Target, adenosylcobinamide kinase from Bacillales: MVRGTLTFISGGVRSGKTGFAEEWLMNQSCSRLIYLATGVANDSEMEQRIKRHQQDRKDYKNNWLTIEQPRQIEEVLPSIQPGDGVLIDCITTWLANELYEGWAMDDPCFKRENCMHEKERRFHETISSLLKNGTTVVVISNEVLDEPISKIPDVVIYQQWLGMLHQWLVKESDYAYELTYGLAKKWK

Starting nanobody (VHH), numbered sequentially along the chain: QVQLVESGGGLVQPGGSLRLSCAASGFTFSKYAMNWVRQPPGKGLEWVSGIDSSGGTKTYADSVEGRFTIIRDNDKKMVYLQMTSLKTEDTAVYYCAREYNSSGYVGGGYVIVEGQGTQVTVSS

A model of the two together, with the target as the first chain:
């Protein structure tokens, strides 16, 4: 079994990163394409984006499957088969979902001892498992790599974890791109 | 292994001229549209010019039209950017870039920037 590849794609809103990721995967001769949506369905704007992506995927030559998984990405592993292409859209939303888990009870994950470290470990292990099983994985981030640090404390915590996550993704990826209006700067 | 090697940059005064060169290898050059893309200091990438695979259609960003000319030589696998009437706002790292897929047309598709680029500095 040939080890799969990891591709990391970052860029701002309207950069074309999702379309690039889709085209990237369709060029990889994957047997099946999976769109892993991390958006939370209780936001009406996010619901409309998820529905539009699902319809677009069904209309393409390649059969895309949509899996909605806002948190605990490891739970999708039983649904993934060797030769699959998996598009994780997006890691910035996933991180927010995990970091602020428990917010409604004033006990978000980032305040609990070892909570985020465990979620980070599980994410790393999930990506590694997909690659070991011959899966082509593309991870999208909605942030540019050089974004300035905010002065708002809760945003600082998110930005710090996002920075560490981006560093890991760039390090472990086989390919990394930064998108600006259809221009893809190849970092590796 | 796609390789694009830019050269010909340098320091020029406003109103000056430069010709940038790009040597291509590792792909069937004549099947791809080619582009020039630049990155001004502290800013993101911006598209400058494109040329279709045959060289028959050339397109330019509004900011450079009339001053820059894109040229390709399919036999030598070279792309050039002839720059004239240079302005300080033209200061940037310039990259030669190919279209991602081999459509042969400029526009509508993704453009991959892979090279080290060549620095152009327009200063008094």
């Amino acid at each position: 079994m040939v080890r799969g590849t990891l591709t990391f794609i970052s860029g701002g809103v309207r950069s074309g990163k999702t379309g690039f990721a889709e085209e990237w995967l369709m060029n990889q001769s994957c047997s099946r394409l999976i769109y892993l949506a991390t958006g939370v369905a209780n936001d009406s704007e996010m619901e409309q984006r998820i529905k539009r992506h699902q319809q677009d995927r069904k209309d393409y030559k390649n059969n895309w499957l949509t899996i909605e998984q806002p948190r605990q990405i490891e739970e999708v592993l039983p649904s993934i088969q060797p030769g699959d292409g998996v598009l994780i859209d997006c890691i910035t939303t996933w991180l927010a979902n995990e970091l602020y888990e428990g917010w409604a009870m004033d006990d978000p994950c980032f305040k609990r001892e070892n909570c985020m470290h465990e979620k980070e470990r599980r994410f790393h292990e999930t990506i590694s498992s997909l690659l070991k099983n011959g899966t082509t994985v593309v991870v999208i981030s909605n942030e540019v790599l050089d974004e300035p640090i905010s002065k708002i404390p809760d945003v600082v915590i998110y930005q710090q974890w996002l920075g560490m996550l981006h560093q890991w993704l760039v390090k472990e990826s086989d390919y990394a791109y930064e998108l600006t209006y259809g221009l893809a700067k190849k970092w590796k | 292994q796609v390789q694009l090697v830019e050269s010909g940059g340098g320091l020029v005064q406003p109103g000056g001229s430069l010709r940038l060169s790009c040597a291509a290898s590792g792909f069937t050059f004549s099947k791809y549209a080619m582009n020039w893309v630049r990155q001004p200091p502290g800013k993101g990438l911006e598209w400058v010019s494109g040329i279709d695979s045959s060289g028959g259609t050339k397109t330019y960003a509004d900011s450079v039209e009339g001053r820059f000319t894109i040229i390709r030589d399919n036999d030598k696998k070279m792309v050039y950017l002839q720059m004239t009437s240079l302005k300080t706002e033209d200061t940037a790292v310039y990259y030669c870039a190919r279209e991602y897929n081999s459509s042969g047309y400029v526009g509508g598709g993704y453009v991959i920037v892979e090279g080290q680029g060549t620095q152009v500095t327009v200063s008094s």

All structures here are modelled, so every binding effect is a prediction rather than a measurement.

## Mutant 1: p.Tyr110Arg

Binder Tyr110 lies against target Gly16, Gly19, Phe20, Leu179 and Gly182 and hydrogen-bonds to the backbone of Gly16 and Phe20. In the p.Tyr110Arg mutant, predicted binding is far weaker than in the reference (the best design so far, here the starting nanobody). No reliable bound arrangement emerges, and the substitution is dropped. A flexible, charged side chain probably cannot replace a flat ring on this glycine-rich, largely nonpolar surface.

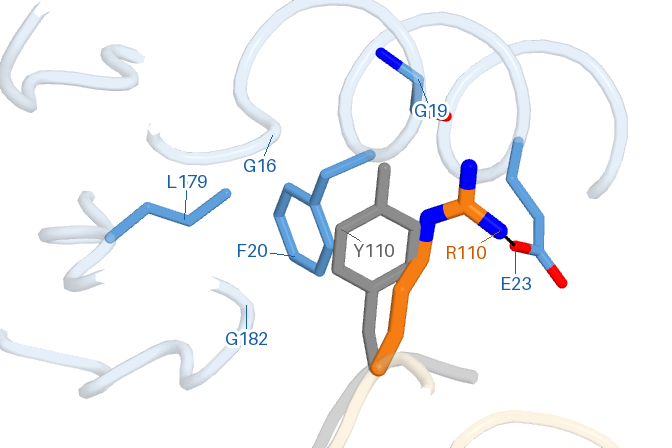
p.Tyr110Arg, with the old side chain in gray, the new one in orange, and target Gly16, Gly19, Phe20, Glu23, Leu179 and Gly182 in blue. Only one of the repeated predictions is pictured each time, with dashes for its possible hydrogen bonds; the text goes by what most predictions agree on, which may be fewer bonds.

## Mutant 2: p.Tyr110Phe

This substitution keeps the ring of binder Tyr110 and removes the hydroxyl that reaches the target backbone at Gly16 and Phe20. The computed result for p.Tyr110Phe is much weaker binding. The nanobody again cannot be placed with confidence, so tyrosine stays. The ring alone appears insufficient, suggesting that the hydroxyl anchors it to the target.

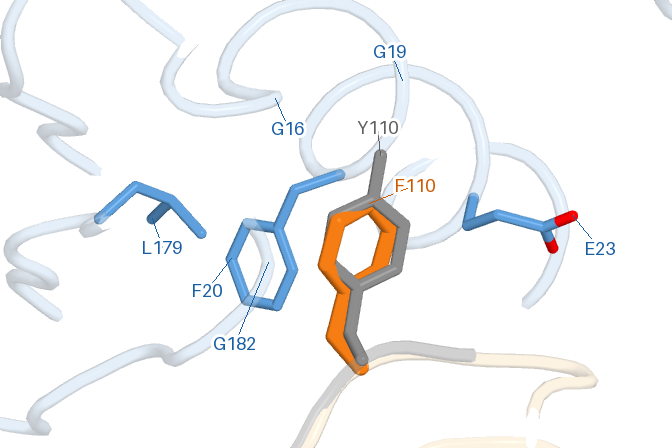
p.Tyr110Phe beside target Gly16, Gly19, Phe20, Glu23, Leu179 and Gly182.

## Mutant 3: p.Tyr100Phe

Binder Tyr100 rests on Phe20, Glu23 and Trp24 of a target helix and hydrogen-bonds to its Asn27. The model indicates that p.Tyr100Phe strengthens the interface, and the mutant becomes the reference. Phe100 keeps the helix contacts and touches Asn27 without a hydrogen bond. Nonpolar packing seems to matter most here, and the hydroxyl may not have repaid the cost of shedding its water.

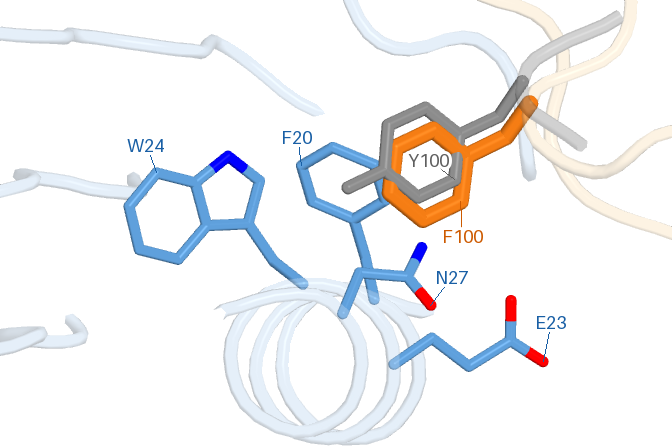
p.Tyr100Phe beside target Phe20, Glu23, Trp24 and Asn27.

## Mutant 4: p.Val113Ser

Binder Val113 pairs with a target strand through backbone hydrogen bonds to Ala184 and Lys186. Our model estimates that p.Val113Ser greatly diminishes binding, so valine is retained. Ser113 keeps the bond to Ala184 but loses that to Lys186, and binder Asn101 loses its hydrogen bond to target Asn27. Valine branches at the β-carbon and favors an extended backbone, which the small, polar serine probably holds less well.

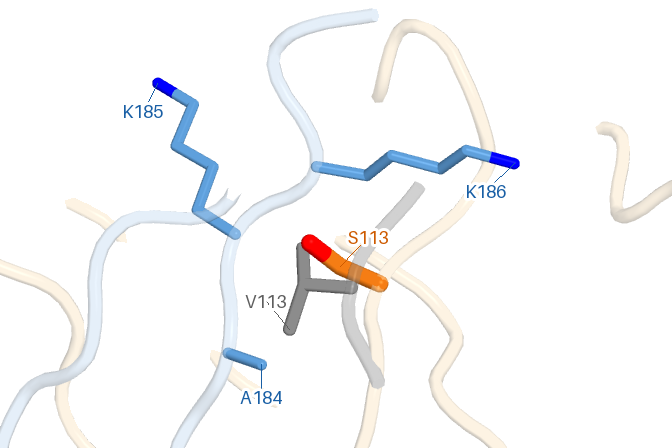
p.Val113Ser near target Ala184, Lys185 and Lys186, with the old binder superimposed on the new pose.

## Mutant 5: p.Tyr110His

In the reference, binder Tyr110 contacts target Gly16, Gly19, Phe20, Glu23, Leu179 and Gly182, still bonding to the backbone of Gly16 and Phe20. The predicted verdict on p.Tyr110His is strongly detrimental, and the reference stands. His110 touches only Phe20 and Gly182, and the hydrogen bonds vanish. Although histidine is aromatic and can form such bonds, it is probably too short to reach where the tyrosine hydroxyl does.

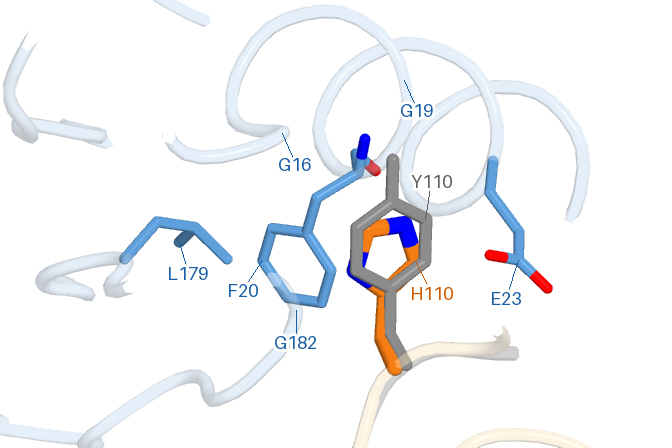
p.Tyr110His with target Gly16, Gly19, Phe20, Glu23, Leu179 and Gly182.

## Mutant 6: p.Val113Tyr

A large aromatic residue replaces binder Val113, whose backbone bonds to target Ala184 and Lys186. Our model suggests that p.Val113Tyr severely hinders recognition of the target, and it is not kept. The complex is too uncertain for contacts to be assigned. One possibility is that the ring does not fit without disturbing the strand pairing.

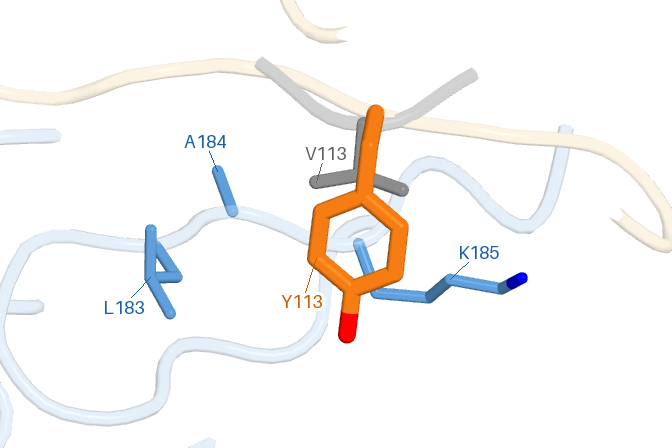
p.Val113Tyr beside target Leu183, Ala184 and Lys185.

## Mutant 7: p.Phe100Gln + p.Asn101Glu + p.Val111His

On the target helix, binder Phe100 covers Phe20, Glu23, Trp24 and Asn27, while binder Asn101 hydrogen-bonds to Glu23 and Asn27. Binder Val111 touches target Leu183 and bonds backbone to backbone with Gly182 and Ala184. In this triple mutant, predicted binding is far weaker than in the reference, and all three substitutions are discarded. The model settles on no dependable complex. Glu101 could repel target Glu23, and the other substitutions put polar groups on nonpolar patches, but their contributions cannot be separated.

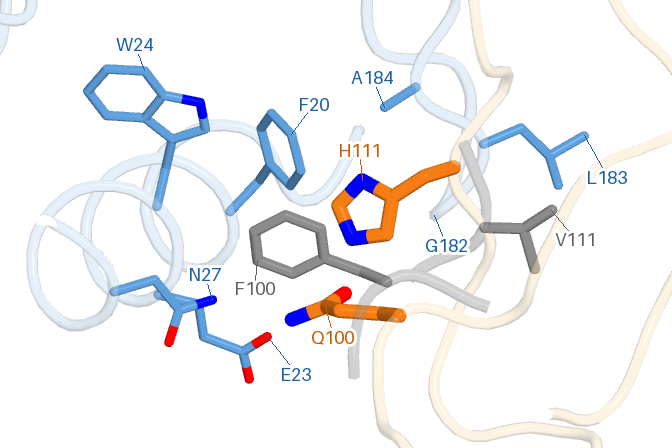
p.Phe100Gln + p.Val111His, superimposed on the earlier design's pose, with target Phe20, Glu23, Trp24, Asn27, Gly182, Leu183 and Ala184.

## Mutant 8: p.Val111Pro

Proline, which has no backbone NH, replaces binder Val111, a residue that contacts target Leu183 and pairs with the backbone of Gly182 and Ala184. Computation gives tighter binding for p.Val111Pro, which joins p.Tyr100Phe in the reference. Pro111 keeps the Leu183 contact and the Ala184 bond but gives up the Gly182 bond. Hydrogen bonds from binder Gln39 to target Lys185 and from binder Tyr110 to target Gly16 also disappear. These losses do not explain the gain; proline may instead hold the binder loop in a shape suited to binding.

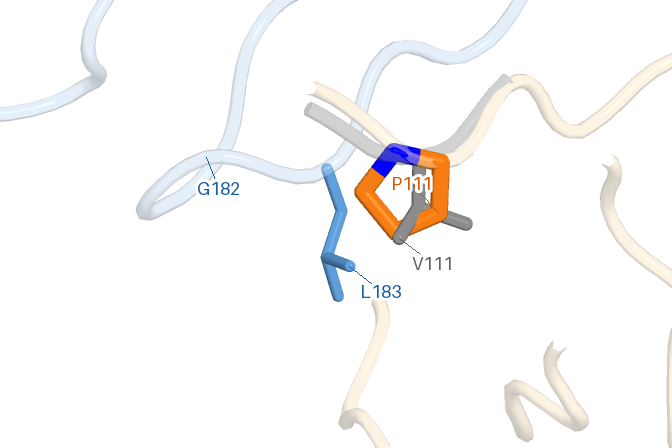
p.Val111Pro beside target Gly182 and Leu183.

## Mutant 9: p.Pro111Leu

Binder Pro111 sits against target Leu183 and accepts a backbone hydrogen bond from Ala184. According to the model, p.Pro111Leu greatly weakens the interface, so proline remains. Leu111 keeps these contacts and restores the bond to target Gly182, and binder Tyr110 regains its bond to target Gly16. However, binder Trp47 no longer touches target Leu183. A looser loop and poorer packing around Leu183 plausibly outweigh the recovered hydrogen bonds.

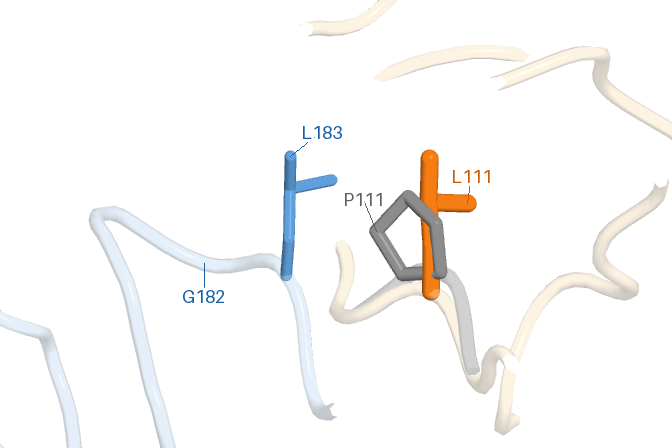
p.Pro111Leu beside target Gly182 and Leu183.

## Mutant 10: p.Phe100Asp + p.Asn101Arg + p.Tyr110Phe

Binder Phe100 lies on target Phe20, Glu23, Trp24 and Asn27, and binder Asn101 bonds to Glu23 and Asn27. Binder Tyr110 occupies the glycine-rich patch and bonds to the backbone of target Phe20. We estimate from the model that the combination sharply diminishes binding, and the reference is unchanged.

Asp100 touches only target Phe20, while Arg101 forms a salt bridge with target Glu23. Phe110 contacts target Gly16, Phe20, Leu179, Gly182 and Leu183 without a hydrogen bond, and binder Leu45 loses contact with Leu183. The salt bridge apparently cannot offset the combined losses, although no single substitution can be blamed.

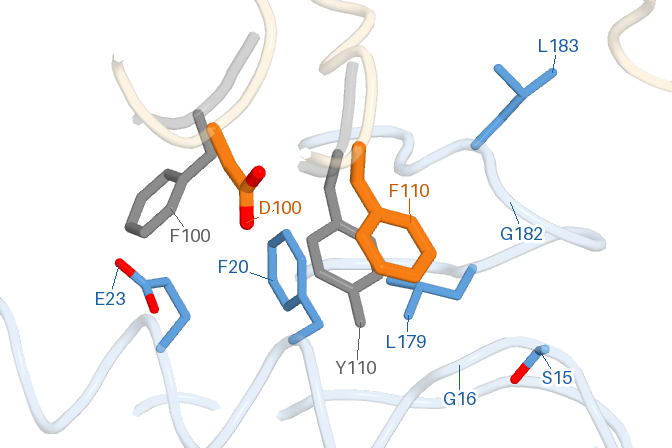
p.Phe100Asp + p.Tyr110Phe with target Ser15, Gly16, Phe20, Glu23, Leu179, Gly182 and Leu183.

## Mutant 11: p.Val113Met

A longer, unbranched nonpolar residue replaces binder Val113, the backbone partner of target Ala184 and Lys186. The modelled verdict on p.Val113Met is detrimental, and valine is kept. Met113 preserves the backbone bonds and adds packing against target Leu183, Ala184 and Lys185. Elsewhere, binder Asn101 loses its bond to target Asn27, and binder Glu114 loses its packing against target Lys186. Accommodating the longer side chain may shift the nanobody at the expense of other contacts.

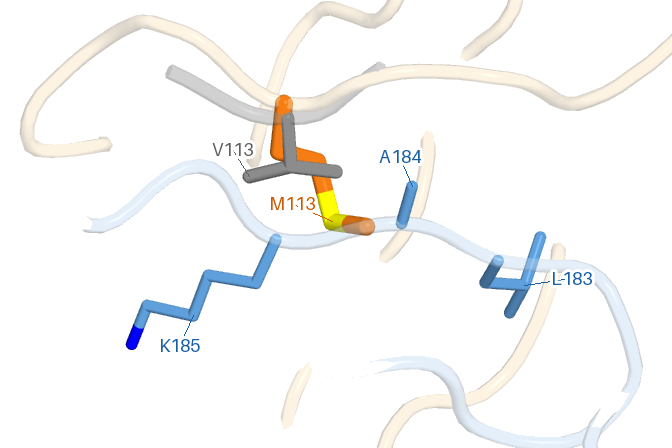
p.Val113Met beside target Leu183, Ala184 and Lys185.

## Mutant 12: p.Gly109Tyr + p.Tyr110Arg + p.Pro111Ala

Binder Gly109 has no persistent contact with the target. Its neighbor Tyr110 covers the glycine-rich patch and bonds to the backbone of target Phe20, and binder Pro111 engages target Leu183 and Ala184. Our model suggests that these substitutions together strongly hinder recognition, and none is carried forward. No trustworthy binding mode is found. This echoes p.Tyr110Arg alone, though replacing glycine and proline may also reshape the loop.

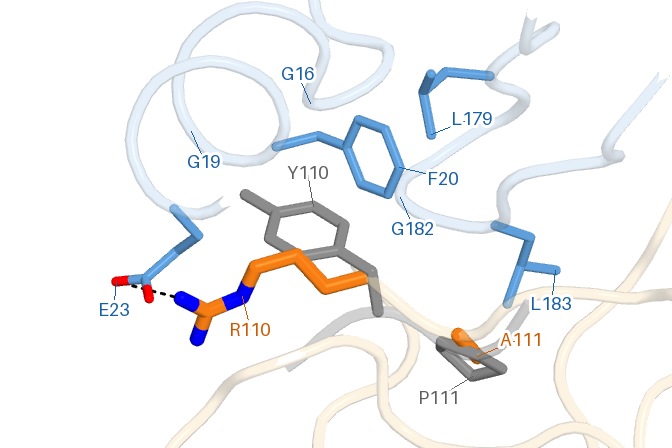
p.Tyr110Arg + p.Pro111Ala with target Gly16, Gly19, Phe20, Glu23, Leu179, Gly182 and Leu183.

## Mutant 13: p.Thr28Pro + p.Phe100Leu + p.Asn101Ser

Binder Thr28 makes no lasting target contact. Binder Phe100 rests on target Phe20, Glu23, Trp24 and Asn27, and binder Asn101 bonds to Glu23 and Asn27. In this mutant, predicted binding is stronger than in the reference, which now takes on all three substitutions.

Leu100 lies against target Phe20, Glu23 and Trp24, and its backbone hydrogen-bonds to Asn27. Ser101 maintains the bonds to target Glu23 and Asn27, Pro28 makes no regular contact, and binder Tyr110 loses touch with target Leu179. Smaller residues at 100 and 101 may seat the loop better on the helix, but an indirect effect of Pro28 cannot be excluded.

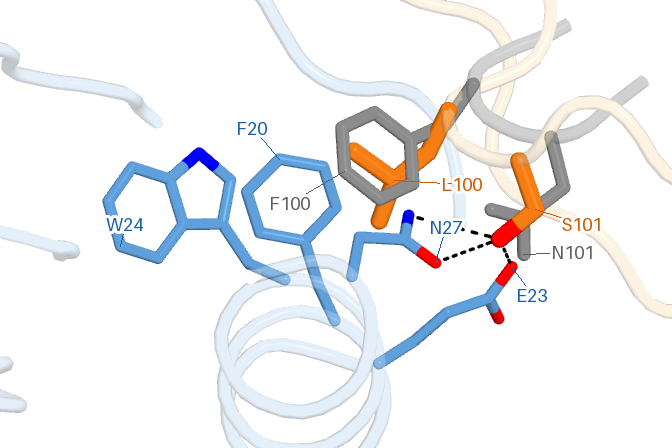
p.Phe100Leu + p.Asn101Ser beside target Phe20, Glu23, Trp24 and Asn27.

## Mutant 14: p.Leu100Ile + p.Pro111Leu + p.Val113Arg

Binder Leu100 engages target Phe20, Glu23, Trp24 and Asn27. Along the target strand, binder Pro111 meets Leu183 and Ala184, and binder Val113 pairs with Ala184 and Lys186. The computed result is much weaker binding, so the reference stands. The nanobody's placement is too uncertain to reveal new contacts. Leu111 was unfavorable alone, as was each earlier replacement of Val113, so both positions may contribute; the effect of Ile100 is unresolved.

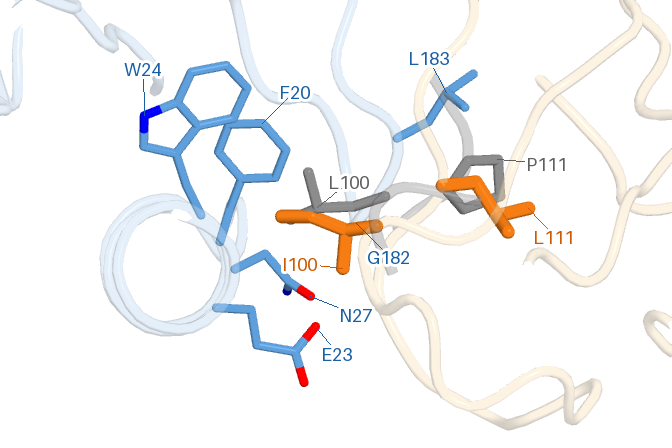
p.Leu100Ile + p.Pro111Leu with target Phe20, Glu23, Trp24, Asn27, Gly182 and Leu183.

## Mutant 15: p.Pro111Val

Binder Pro111, which touches target Leu183 and bonds to Ala184, reverts to the starting valine. The model indicates that p.Pro111Val weakens the interface, and proline is retained. Val111 keeps these contacts and recovers the backbone bond to target Gly182. Binder Gln39 and Leu45 regain contact with target Lys185, while binder Tyr110 bonds again to target Gly16 but no longer touches Glu23. As with leucine, added hydrogen bonds do not improve predicted binding, consistent with proline acting through loop shape or rigidity.

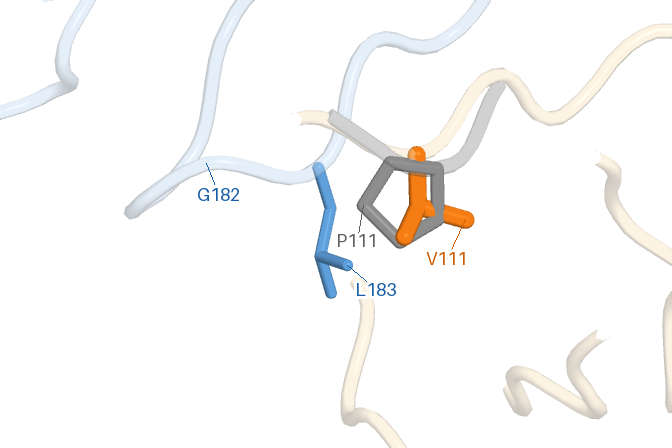
p.Pro111Val beside target Gly182 and Leu183.

## Final design and target preferences

The best design is mutant 13, predicted to bind far better than the starting nanobody. It differs from the start by p.Thr28Pro + p.Tyr100Leu + p.Asn101Ser + p.Val111Pro, and its interface is modelled with confidence.

Final sequence: QVQLVESGGGLVQPGGSLRLSCAASGFPFSKYAMNWVRQPPGKGLEWVSGIDSSGGTKTYADSVEGRFTIIRDNDKKMVYLQMTSLKTEDTAVYYCARELSSSGYVGGGYPIVEGQGTQVTVSS

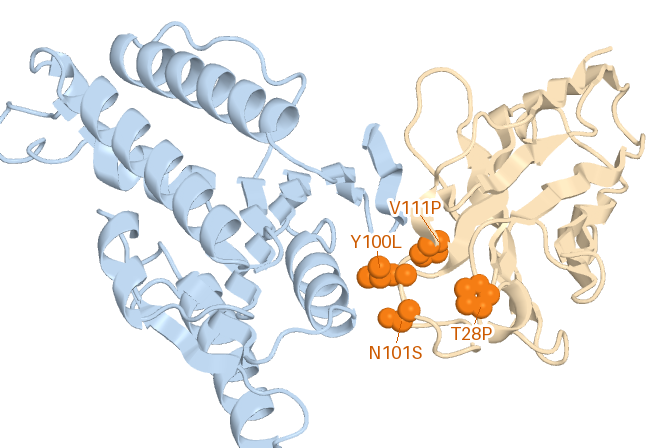
The final complex, with the target in pale blue, the binder in pale orange, and side chains that differ from the start as orange spheres.

The predictions favor a binder that holds both the target helix spanning Gly19 to Asn27 and the strand from Leu183 to Lys186. Between them, binder position 110 is best served by tyrosine, with its ring on the glycine-rich patch and its hydroxyl bonded to the target backbone. On the helix, they favor a nonpolar residue at binder position 100 (Phe, or Leu as tested alongside Pro28 and Ser101) and a small, neutral hydrogen-bonding residue at 101 (Asn or Ser).

Along the strand, the predictions favor a rigid proline at binder position 111 and a compact valine at 113, both paired with the target backbone. Untested supporting contacts come from binder Val37, Leu45 and Trp47 around target Leu183, binder Ile112 against target Phe20 and Tyr177, and a salt bridge from binder Glu114 to target Lys186.

The predictions disfavor Arg, Phe or His at binder position 110, Val or Leu in place of Pro111, and Ser, Tyr or Met at 113. Gln or Asp at 100 and charged residues at 101 also look unfavorable, though only combinations test them. Extra contacts seem a poor trade when they cost loop shape or packing elsewhere.